# Reviewing a nanobody interface on a bacterial LuxR-type HTH domain

The surface this nanobody covers is mostly helical, with short stretches of loop, and mixes exposed nonpolar side chains with polar and charged ones. It belongs to a bacterial HTH luxR-type domain-containing protein.

Target sequence: MSIQTSQNFELGFAQTYPNFTKNLVDTCDELSFQEIKICMCIKLSYSNVQIEKQLNISASTLSNMRSSIRKKMGLSRSQNLTTTILKI

Starting nanobody (VHH): QVQLQESGGGLVQAGGSLRLSCAASGRTSSIFSMGWFRQAPGTEREFVAAIIWSDGSTYYADSVKGRFTISIDKAKNTVYLQMNSLKPEDTAVYYCAAIIPYRGVLIVNYWGQGTQVTVSS

A model of the two together, with the target as the first chain:
Amino acid sequence: MSIQTSQNFELGFAQTYPNFTKNLVDTCDELSFQEIKICMCIKLSYSNVQIEKQLNISASTLSNMRSSIRKKMGLSRSQNLTTTILKI
Amino acid sequence: QVQLQESGGGLVQAGGSLRLSCAASGRTSSIFSMGWFRQAPGTEREFVAAIIWSDGSTYYADSVKGRFTISIDKAKNTVYLQMNSLKPEDTAVYYCAAIIPYRGVLIVNYWGQGTQVTVSS
């Protein structure tokens, strides 16, 4: 998967998954701009390394943001973030 | 806040042409992009074409490139899809869509009701 500019990434994403982002924000309106973009990357099945490159963030930053997303979405310890995102 | 109304669908023979229109009303100043998606029975809605409101840049699905042309009339807040060299596989309900910024992220936030295009062989 290639690294893209932010706007090109968002447009290409909307073309592929036109309902995903609205469904996501309707479910969880507390997500930040960067957290929404992480969820987009997860929907595209990006690995953690690919997400880090796409958003230009460290592994520790990604780990913290994934934890924040889980908390904001109300996920229990048994719920997998990737599986949850893929169902949106 | 934004209403989209498609028109121009119908029945046409393979090789023929149709022109779809999508008129936007309401709070149209927020629109970043408008475009077209289509859905045949038993399939997911797929991208067809889009145009960026500010600079007129266009995007097309590979399956329609060279045959379809998207354009805008900014004075009428209307987007057109000129469909030439139509094939039976172009048969679908065509939906107009509007992409707007929401909290710094571009999302497809509005859909029209759809217009049926049927291409007979």
């Amino acid at each position: 998967m290639s690294i893209q500019t932010s706007q090109n990434f968002e447009l290409g994403f909307a073309q592929t998954y036109p309902n995903f982002t609205k469904n996501l924000v309707d479910t969880c309106d507390e997500l930040s701009f960067q957290e929404i973009k992480i969820c987009m990357c997860i929907k595209l099945s990006y690995s953690n390394v690919q997400i880090e490159k796409q958003l230009n963030i460290s592994a520790s930053t990604l780990s913290n943001m994934r934890s924040s997303i889980r908390k904001k979405m109300g996920l229990s310890r048994s719920q997998n973030l990737t599986t949850t995102i893929l169902k949106i | 806040q934004v209403q989209l109304q498609e028109s121009g669908g119908g029945l046409v023979q393979a090789g023929g042409s149709l022109r779809l229109s999508c008129a936007a009303s309401g709070r149209t100043s927020s629109i970043f992009s408008m475009g077209w998606f289509r859905q045949a029975p038993g399939t997911e809605r797929e991208f067809v074409a889009a145009i960026i409101w500010s600079d007129g840049s266009t995007y097309y699905a590979d399956s329609v490139k060279g045959r379809f042309t998207i354009s805008i009339d900014k004075a009428k807040n209307t987007v057109y899809l000129q469909m030439n060299s139509l094939k039976p596989e172009d048969t679908a309900v065509y939906y107009c869509a509007a992409i707007i910024p929401y909290r710094g992220v571009l999302i497809v936030n509005y859909w029209g009701q759809g217009t049926q295009v049927t291409v007979s062989s």

Residues are numbered sequentially along each chain, not by an antibody scheme. All structures here are computer models, and every effect on binding is predicted from them rather than measured.

At the outset, the binder's CDR3 reaches from target Glu10 to Ile36, CDR1 and CDR2 meet target Leu11, and framework aromatics lie against target Gln15 and Pro18. Each step modifies the current lead, the best design up to that point. Mutations always refer to the binder.

## 1. Leu106Asp

Leu106Asp, in CDR3, scores far below the starting design. The leucine packs against target Glu10 and Leu11 while its backbone hydrogen-bonds to Glu10. With aspartate, the model finds no reliable binding arrangement, plausibly because a negative charge replaces nonpolar surface beside an acidic residue.

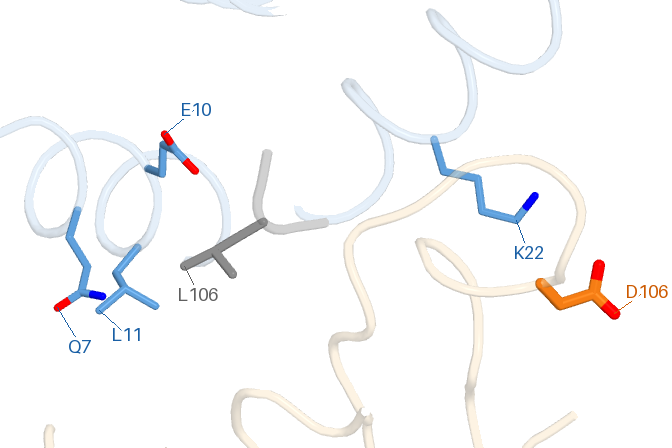
Leu106Asp overlaid on the earlier pose, with the old side chain gray, the new one orange, and target Gln7, Glu10, Leu11 and Lys22 blue. Here and below, any dashes link polar atoms that lie close in one sampled model; a bond that most other predictions lack is treated as absent in the text.

## 2. Ile99Pro

Ile99Pro is predicted to weaken binding sharply. This CDR3 isoleucine only grazes target Leu11 and Ala14, yet the variant cannot be placed with confidence. Proline restricts the backbone and removes an amide hydrogen, so it may distort the base of the loop.

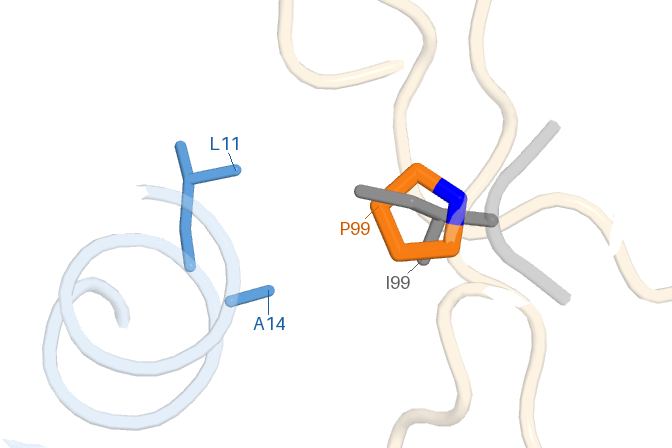
Ile99Pro beside target Leu11 and Ala14.

## 3. Ile52Asp

In CDR2, Ile52Asp also scores far below the current lead. Isoleucine rests on target Leu11, whereas the aspartate variant has no dependable pose. A short carboxylate is probably costly to shield from water against a leucine.

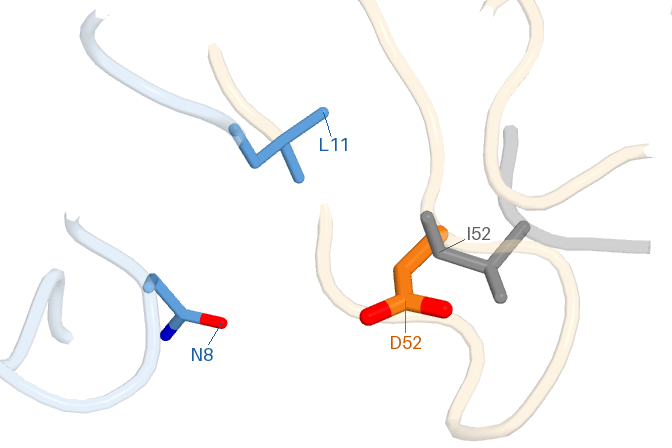
Ile52Asp near target Asn8 and Leu11.

## 4. Leu106His

Leu106His brings a large predicted weakening of binding. The leucine's fit against target Glu10 and Leu11 gives way to an uncertain complex. Histidine is usually neutral, so its polarity or flat shape may be enough to upset this site.

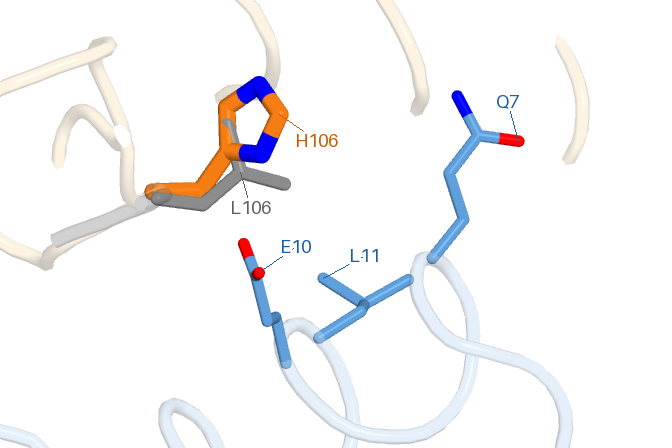
Leu106His among target Gln7, Glu10 and Leu11.

## 5. Val108Tyr

Val108Tyr scores about level with the current lead and is not kept. In CDR3, valine sits on target Pro18, while tyrosine sits on Ala14 instead. Binder Asn109 also loses its packing on target Lys22, and binder Trp111 its hydrogen bond to target Asn19. The ring appears to trade contacts for no net gain.

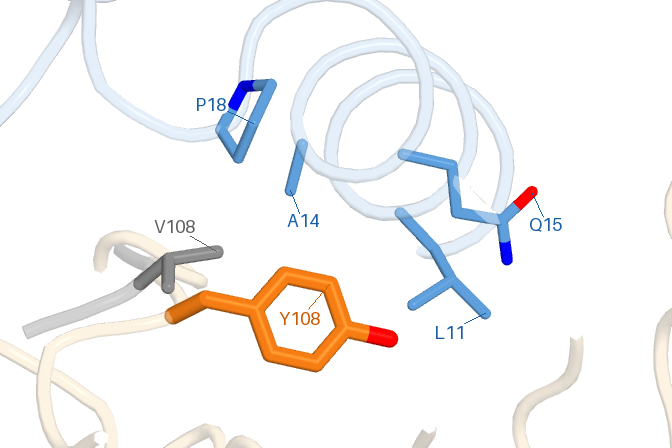
Val108Tyr with target Leu11, Ala14, Gln15 and Pro18.

## 6. Ile52Met and Val105Asn

Together, Ile52Met and Val105Asn score below the current lead. The binder adopts a different pose, in which Met52 has no consistent partner to replace target Leu11. In CDR3, Val105 covers target Phe33 and Ile36, but Asn105 keeps only Phe33. An amide seems a poor match for that greasy patch, though either mutation could cause the decline.

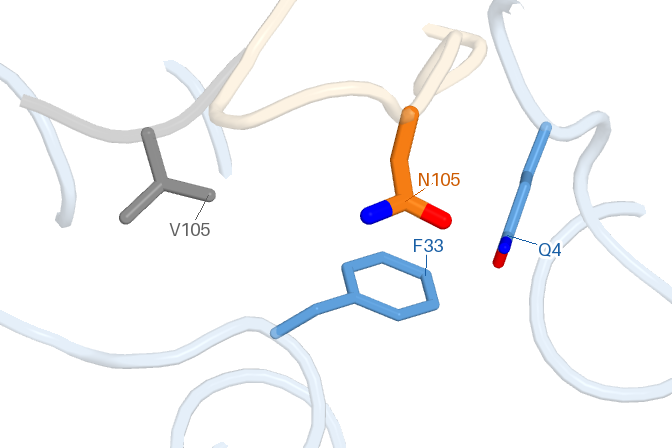
Val105Asn near target Gln4 and Phe33, with the old binder overlaid on the new pose.

## 7. Val108Trp

Val108Trp is predicted to weaken binding greatly. Valine's contact with target Pro18 gives way to a complex that cannot be modelled confidently. Since tyrosine is tolerated, the larger double ring may simply exceed the available room.

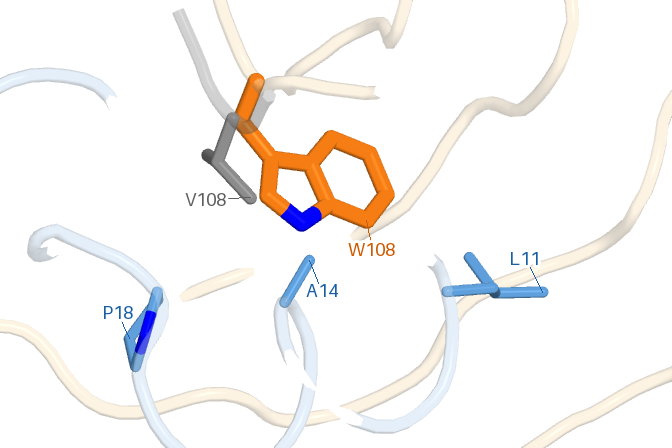
Val108Trp beside target Leu11, Ala14 and Pro18.

## 8. Val108Glu

With Val108Glu, the design scores far below the current lead. Again no convincing pose emerges. Glutamate is smaller than tyrosine, so charge is the likelier problem: the side chains of target Ala14 and Pro18 offer a carboxylate no partner.

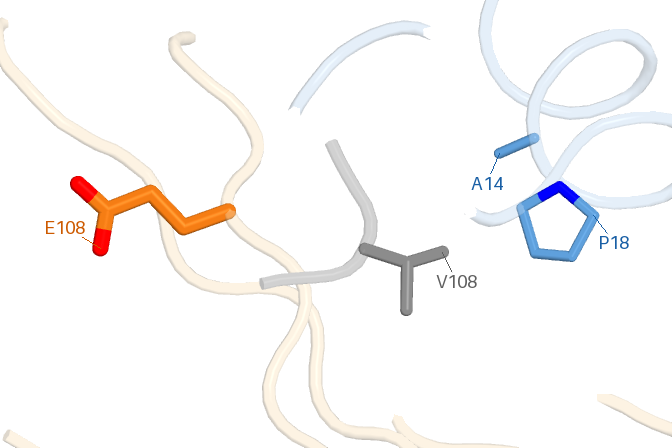
Val108Glu overlaid on the earlier pose, next to target Ala14 and Pro18.

## 9. Tyr59Gln and Val108Ile

The pairing of Tyr59Gln and Val108Ile is predicted to strengthen binding, and it becomes the current lead. In CDR2, Tyr59 only brushes target Leu11 and Gln15, whereas Gln59 hydrogen-bonds to Gln15. Ile108 keeps valine's contact with target Pro18 and also reaches Ala14, and binder Ile99 now packs on target Leu11. Matching amides and an extra carbon on a nonpolar patch both make chemical sense, but their contributions cannot be separated.

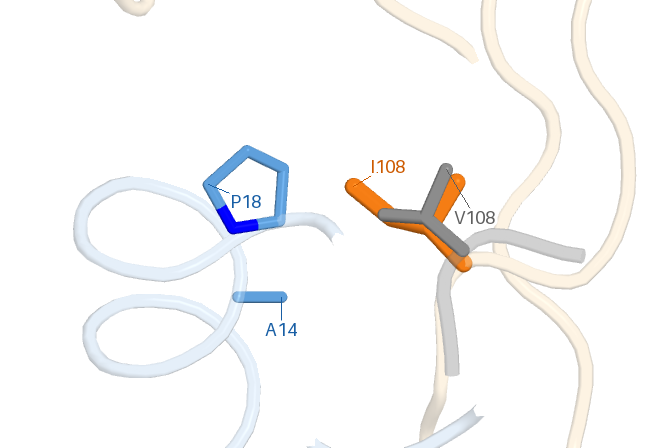
Val108Ile with target Ala14 and Pro18.

## 10. Phe32Tyr

Phe32Tyr, in CDR1, scores below the current lead. Both rings pack against target Gln7 and Leu11, and tyrosine adds a hydrogen bond to Gln7. The contacts do not explain the loss, though the bond may fail to repay the cost of stripping water from the hydroxyl.

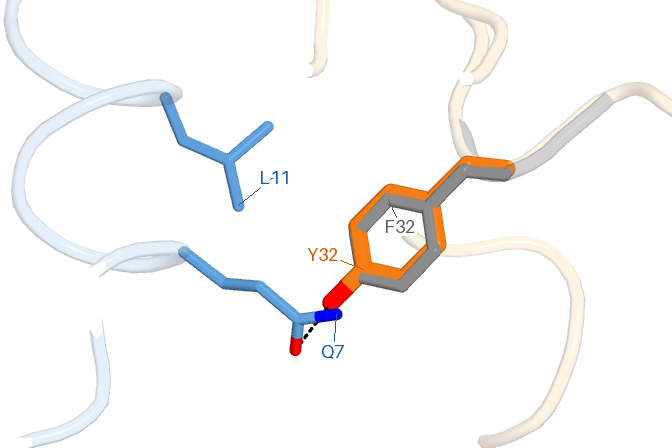
Phe32Tyr against target Gln7 and Leu11.

## 11. Phe32Trp

Predicted binding also weakens with Phe32Trp. Tryptophan retains phenylalanine's contacts with target Gln7 and Leu11, but binder Ile99 loses its packing on Leu11. The wider ring may disturb how neighboring side chains close around that leucine.

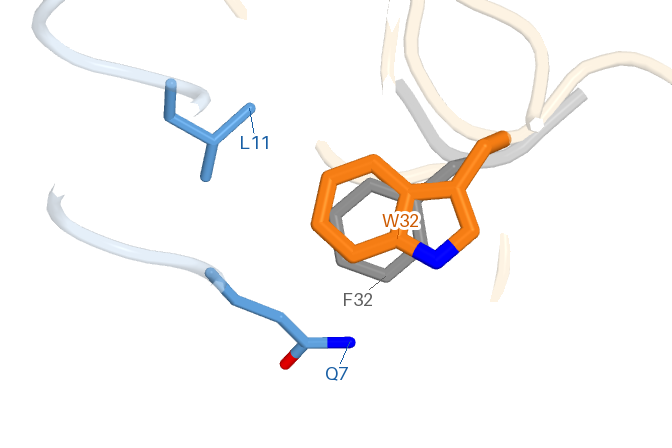
Phe32Trp against target Gln7 and Leu11.

## 12. Leu106Lys

Leu106Lys scores far below the current lead. Leucine here packs on target Gln7, Glu10 and Leu11 and keeps its backbone bond to Glu10, while lysine yields no trustworthy pose. A positive charge might seem to complement Glu10, but both charges now fare badly, suggesting that the site favors nonpolar packing.

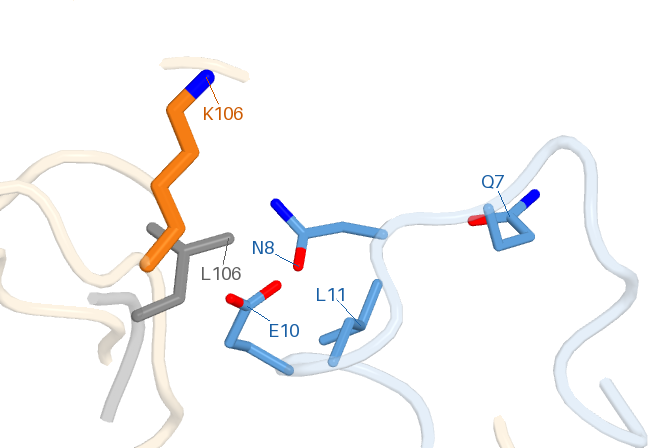
Leu106Lys among target Gln7, Asn8, Glu10 and Leu11.

## 13. Leu106His

Repeated on the current lead, Leu106His is again predicted to weaken binding severely. Histidine preserves the backbone bond to target Glu10 and adds another hydrogen bond to it. However, leucine's packing on target Gln7, Glu10 and Leu11 disappears, as does that of binder Asn109 on target Lys22. The polar gain apparently cannot replace the close fit.

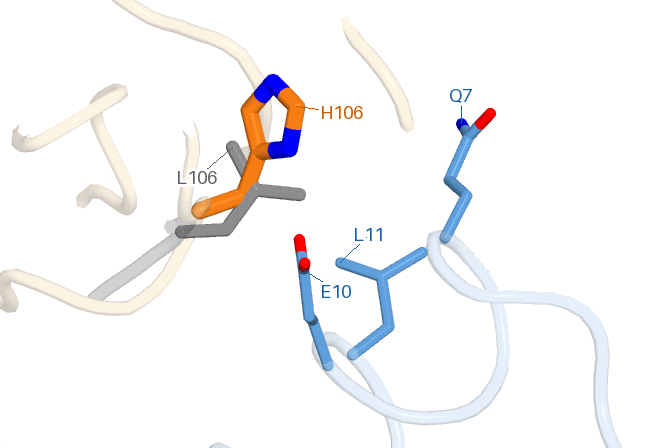
Leu106His with target Gln7, Glu10 and Leu11.

## 14. Ile99Leu

Ile99Leu scores above the current lead and takes its place. Both isomers pack on target Leu11, and binder Leu106 actually loses its contact with that residue, so the contacts leave the gain unexplained. Leucine branches farther from the backbone and may sit more comfortably at the base of CDR3.

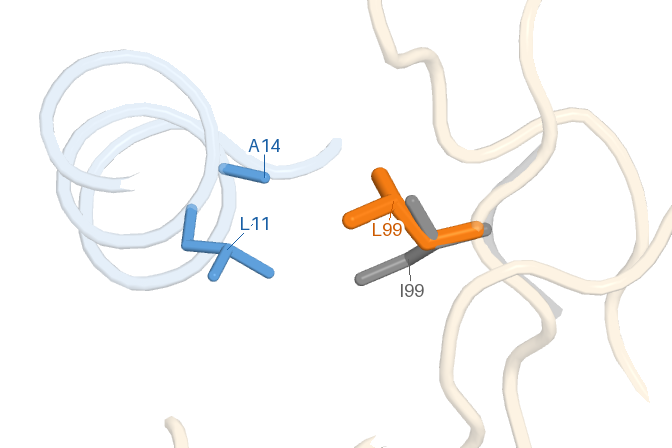
Ile99Leu beside target Leu11 and Ala14.

## 15. Ser33Ala and Ile52Arg

Combining Ser33Ala and Ile52Arg leaves predicted binding essentially unchanged, and neither is carried forward. In CDR1, alanine skims target Leu11 just as serine does. Ile52 by now hardly reaches Leu11, while Arg52 hydrogen-bonds to target Asn8, and binder Arg103 gains packing on target Asp29. Unlike aspartate, arginine may be long enough to carry its charge clear of the leucine.

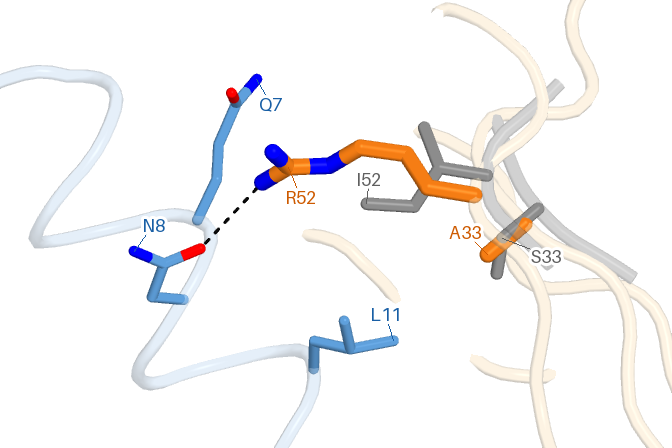
Ile52Arg and Ser33Ala near target Gln7, Asn8 and Leu11.

## 16. Phe32Tyr and Ile52Arg

Phe32Tyr with Ile52Arg scores far below the current lead. Tyrosine again keeps the ring's packing on target Gln7 and Leu11 and adds a bond to Gln7. Arg52, like isoleucine, merely grazes Leu11, and this time makes no bond to target Asn8. An unpartnered charge may compound the hydroxyl's cost, though this pair alone cannot establish that.

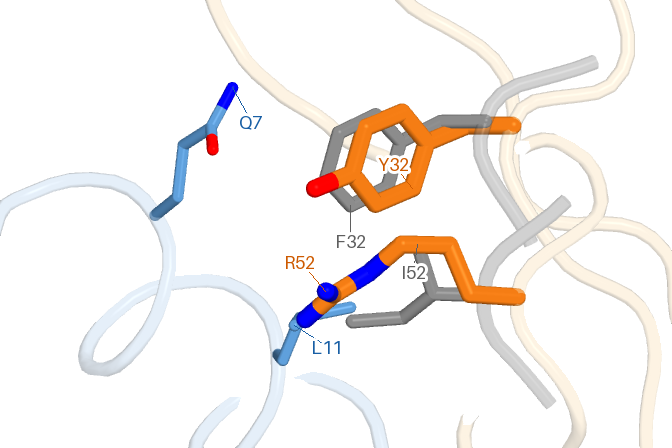
Phe32Tyr and Ile52Arg near target Gln7 and Leu11.

## 17. Leu106His

With Leu99 in place, Leu106His still scores far below the current lead. Histidine keeps the backbone bond and adds a hydrogen bond to target Glu10, but gives up leucine's packing on Gln7 and Glu10. Binder Ile52 regains target Leu11 without rescuing the design. Because Leu106 no longer packs on Leu11, its value seems to extend beyond that contact.

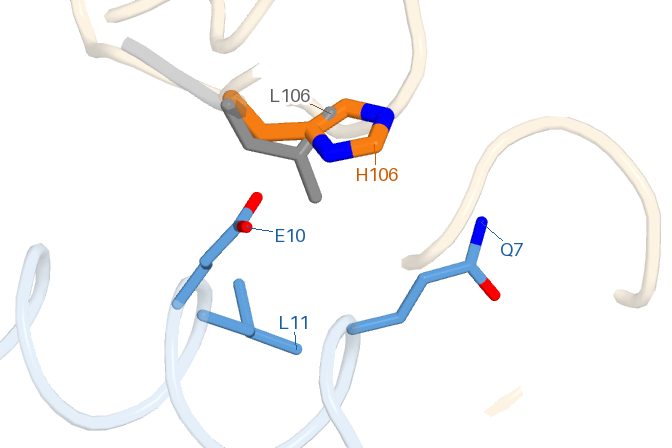
Leu106His next to target Gln7, Glu10 and Leu11.

## 18. Phe32Tyr

On its own, Phe32Tyr is once more predicted to weaken binding. Packing on target Gln7 and Leu11 persists, and the added bond to Gln7 again fails to pay off. The decline is smaller than in step 16, suggesting that Arg52 contributes to the loss there.

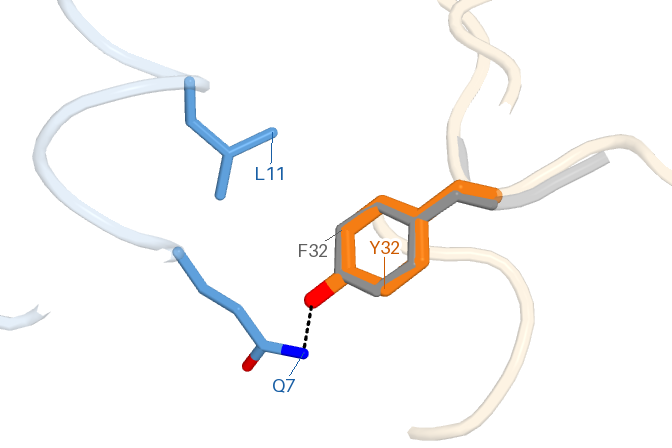
Phe32Tyr beside target Gln7 and Leu11.

## The resulting design

The best design comes from step 14 and carries Tyr59Gln, Ile99Leu and Val108Ile. It scores far above the start, and its modelled interface is moderately confident.

Final sequence: QVQLQESGGGLVQAGGSLRLSCAASGRTSSIFSMGWFRQAPGTEREFVAAIIWSDGSTQYADSVKGRFTISIDKAKNTVYLQMNSLKPEDTAVYYCAALIPYRGVLIINYWGQGTQVTVSS

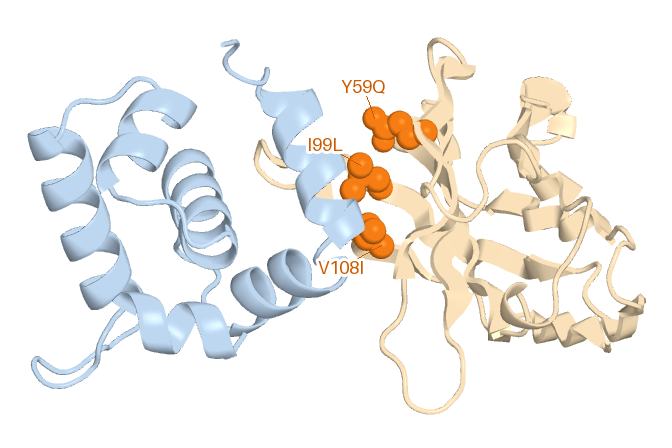
The whole final complex, with the target pale blue, the binder pale orange and the side chains that differ from the start as orange spheres.

## What this target wants

The predictions favor closely fitted nonpolar side chains along the target's first helix. Binder Phe32 covers target Gln7 and Leu11, Leu99 meets Leu11, and Leu106 packs on Gln7 and Glu10 while bonding to Glu10 through its backbone. At binder position 108, a medium aliphatic residue suits target Ala14 and Pro18, and at 59, glutamine can pair with target Gln15. Those two choices are supported only as a pair.

Other contacts persist without being tested individually. Binder Phe37, Phe47 and Trp111 cover target Gln15 and Pro18. Binder Ile107 and Asn109 lie along target Thr21 and Lys22, and binder Tyr102 rests on target Val25. Binder Arg103 hydrogen-bonds to the backbone of target Asp29 and Leu31, and binder Val105 packs on target Glu10, Phe33, Ile36 and Lys37.

On the binder, the predictions argue against charge or histidine at 106, proline at 99, aspartate at 52, glutamate or tryptophan at 108, and rings larger than phenylalanine at 32. They favor preserving snug packing over adding hydrogen bonds to target Gln7 or Glu10.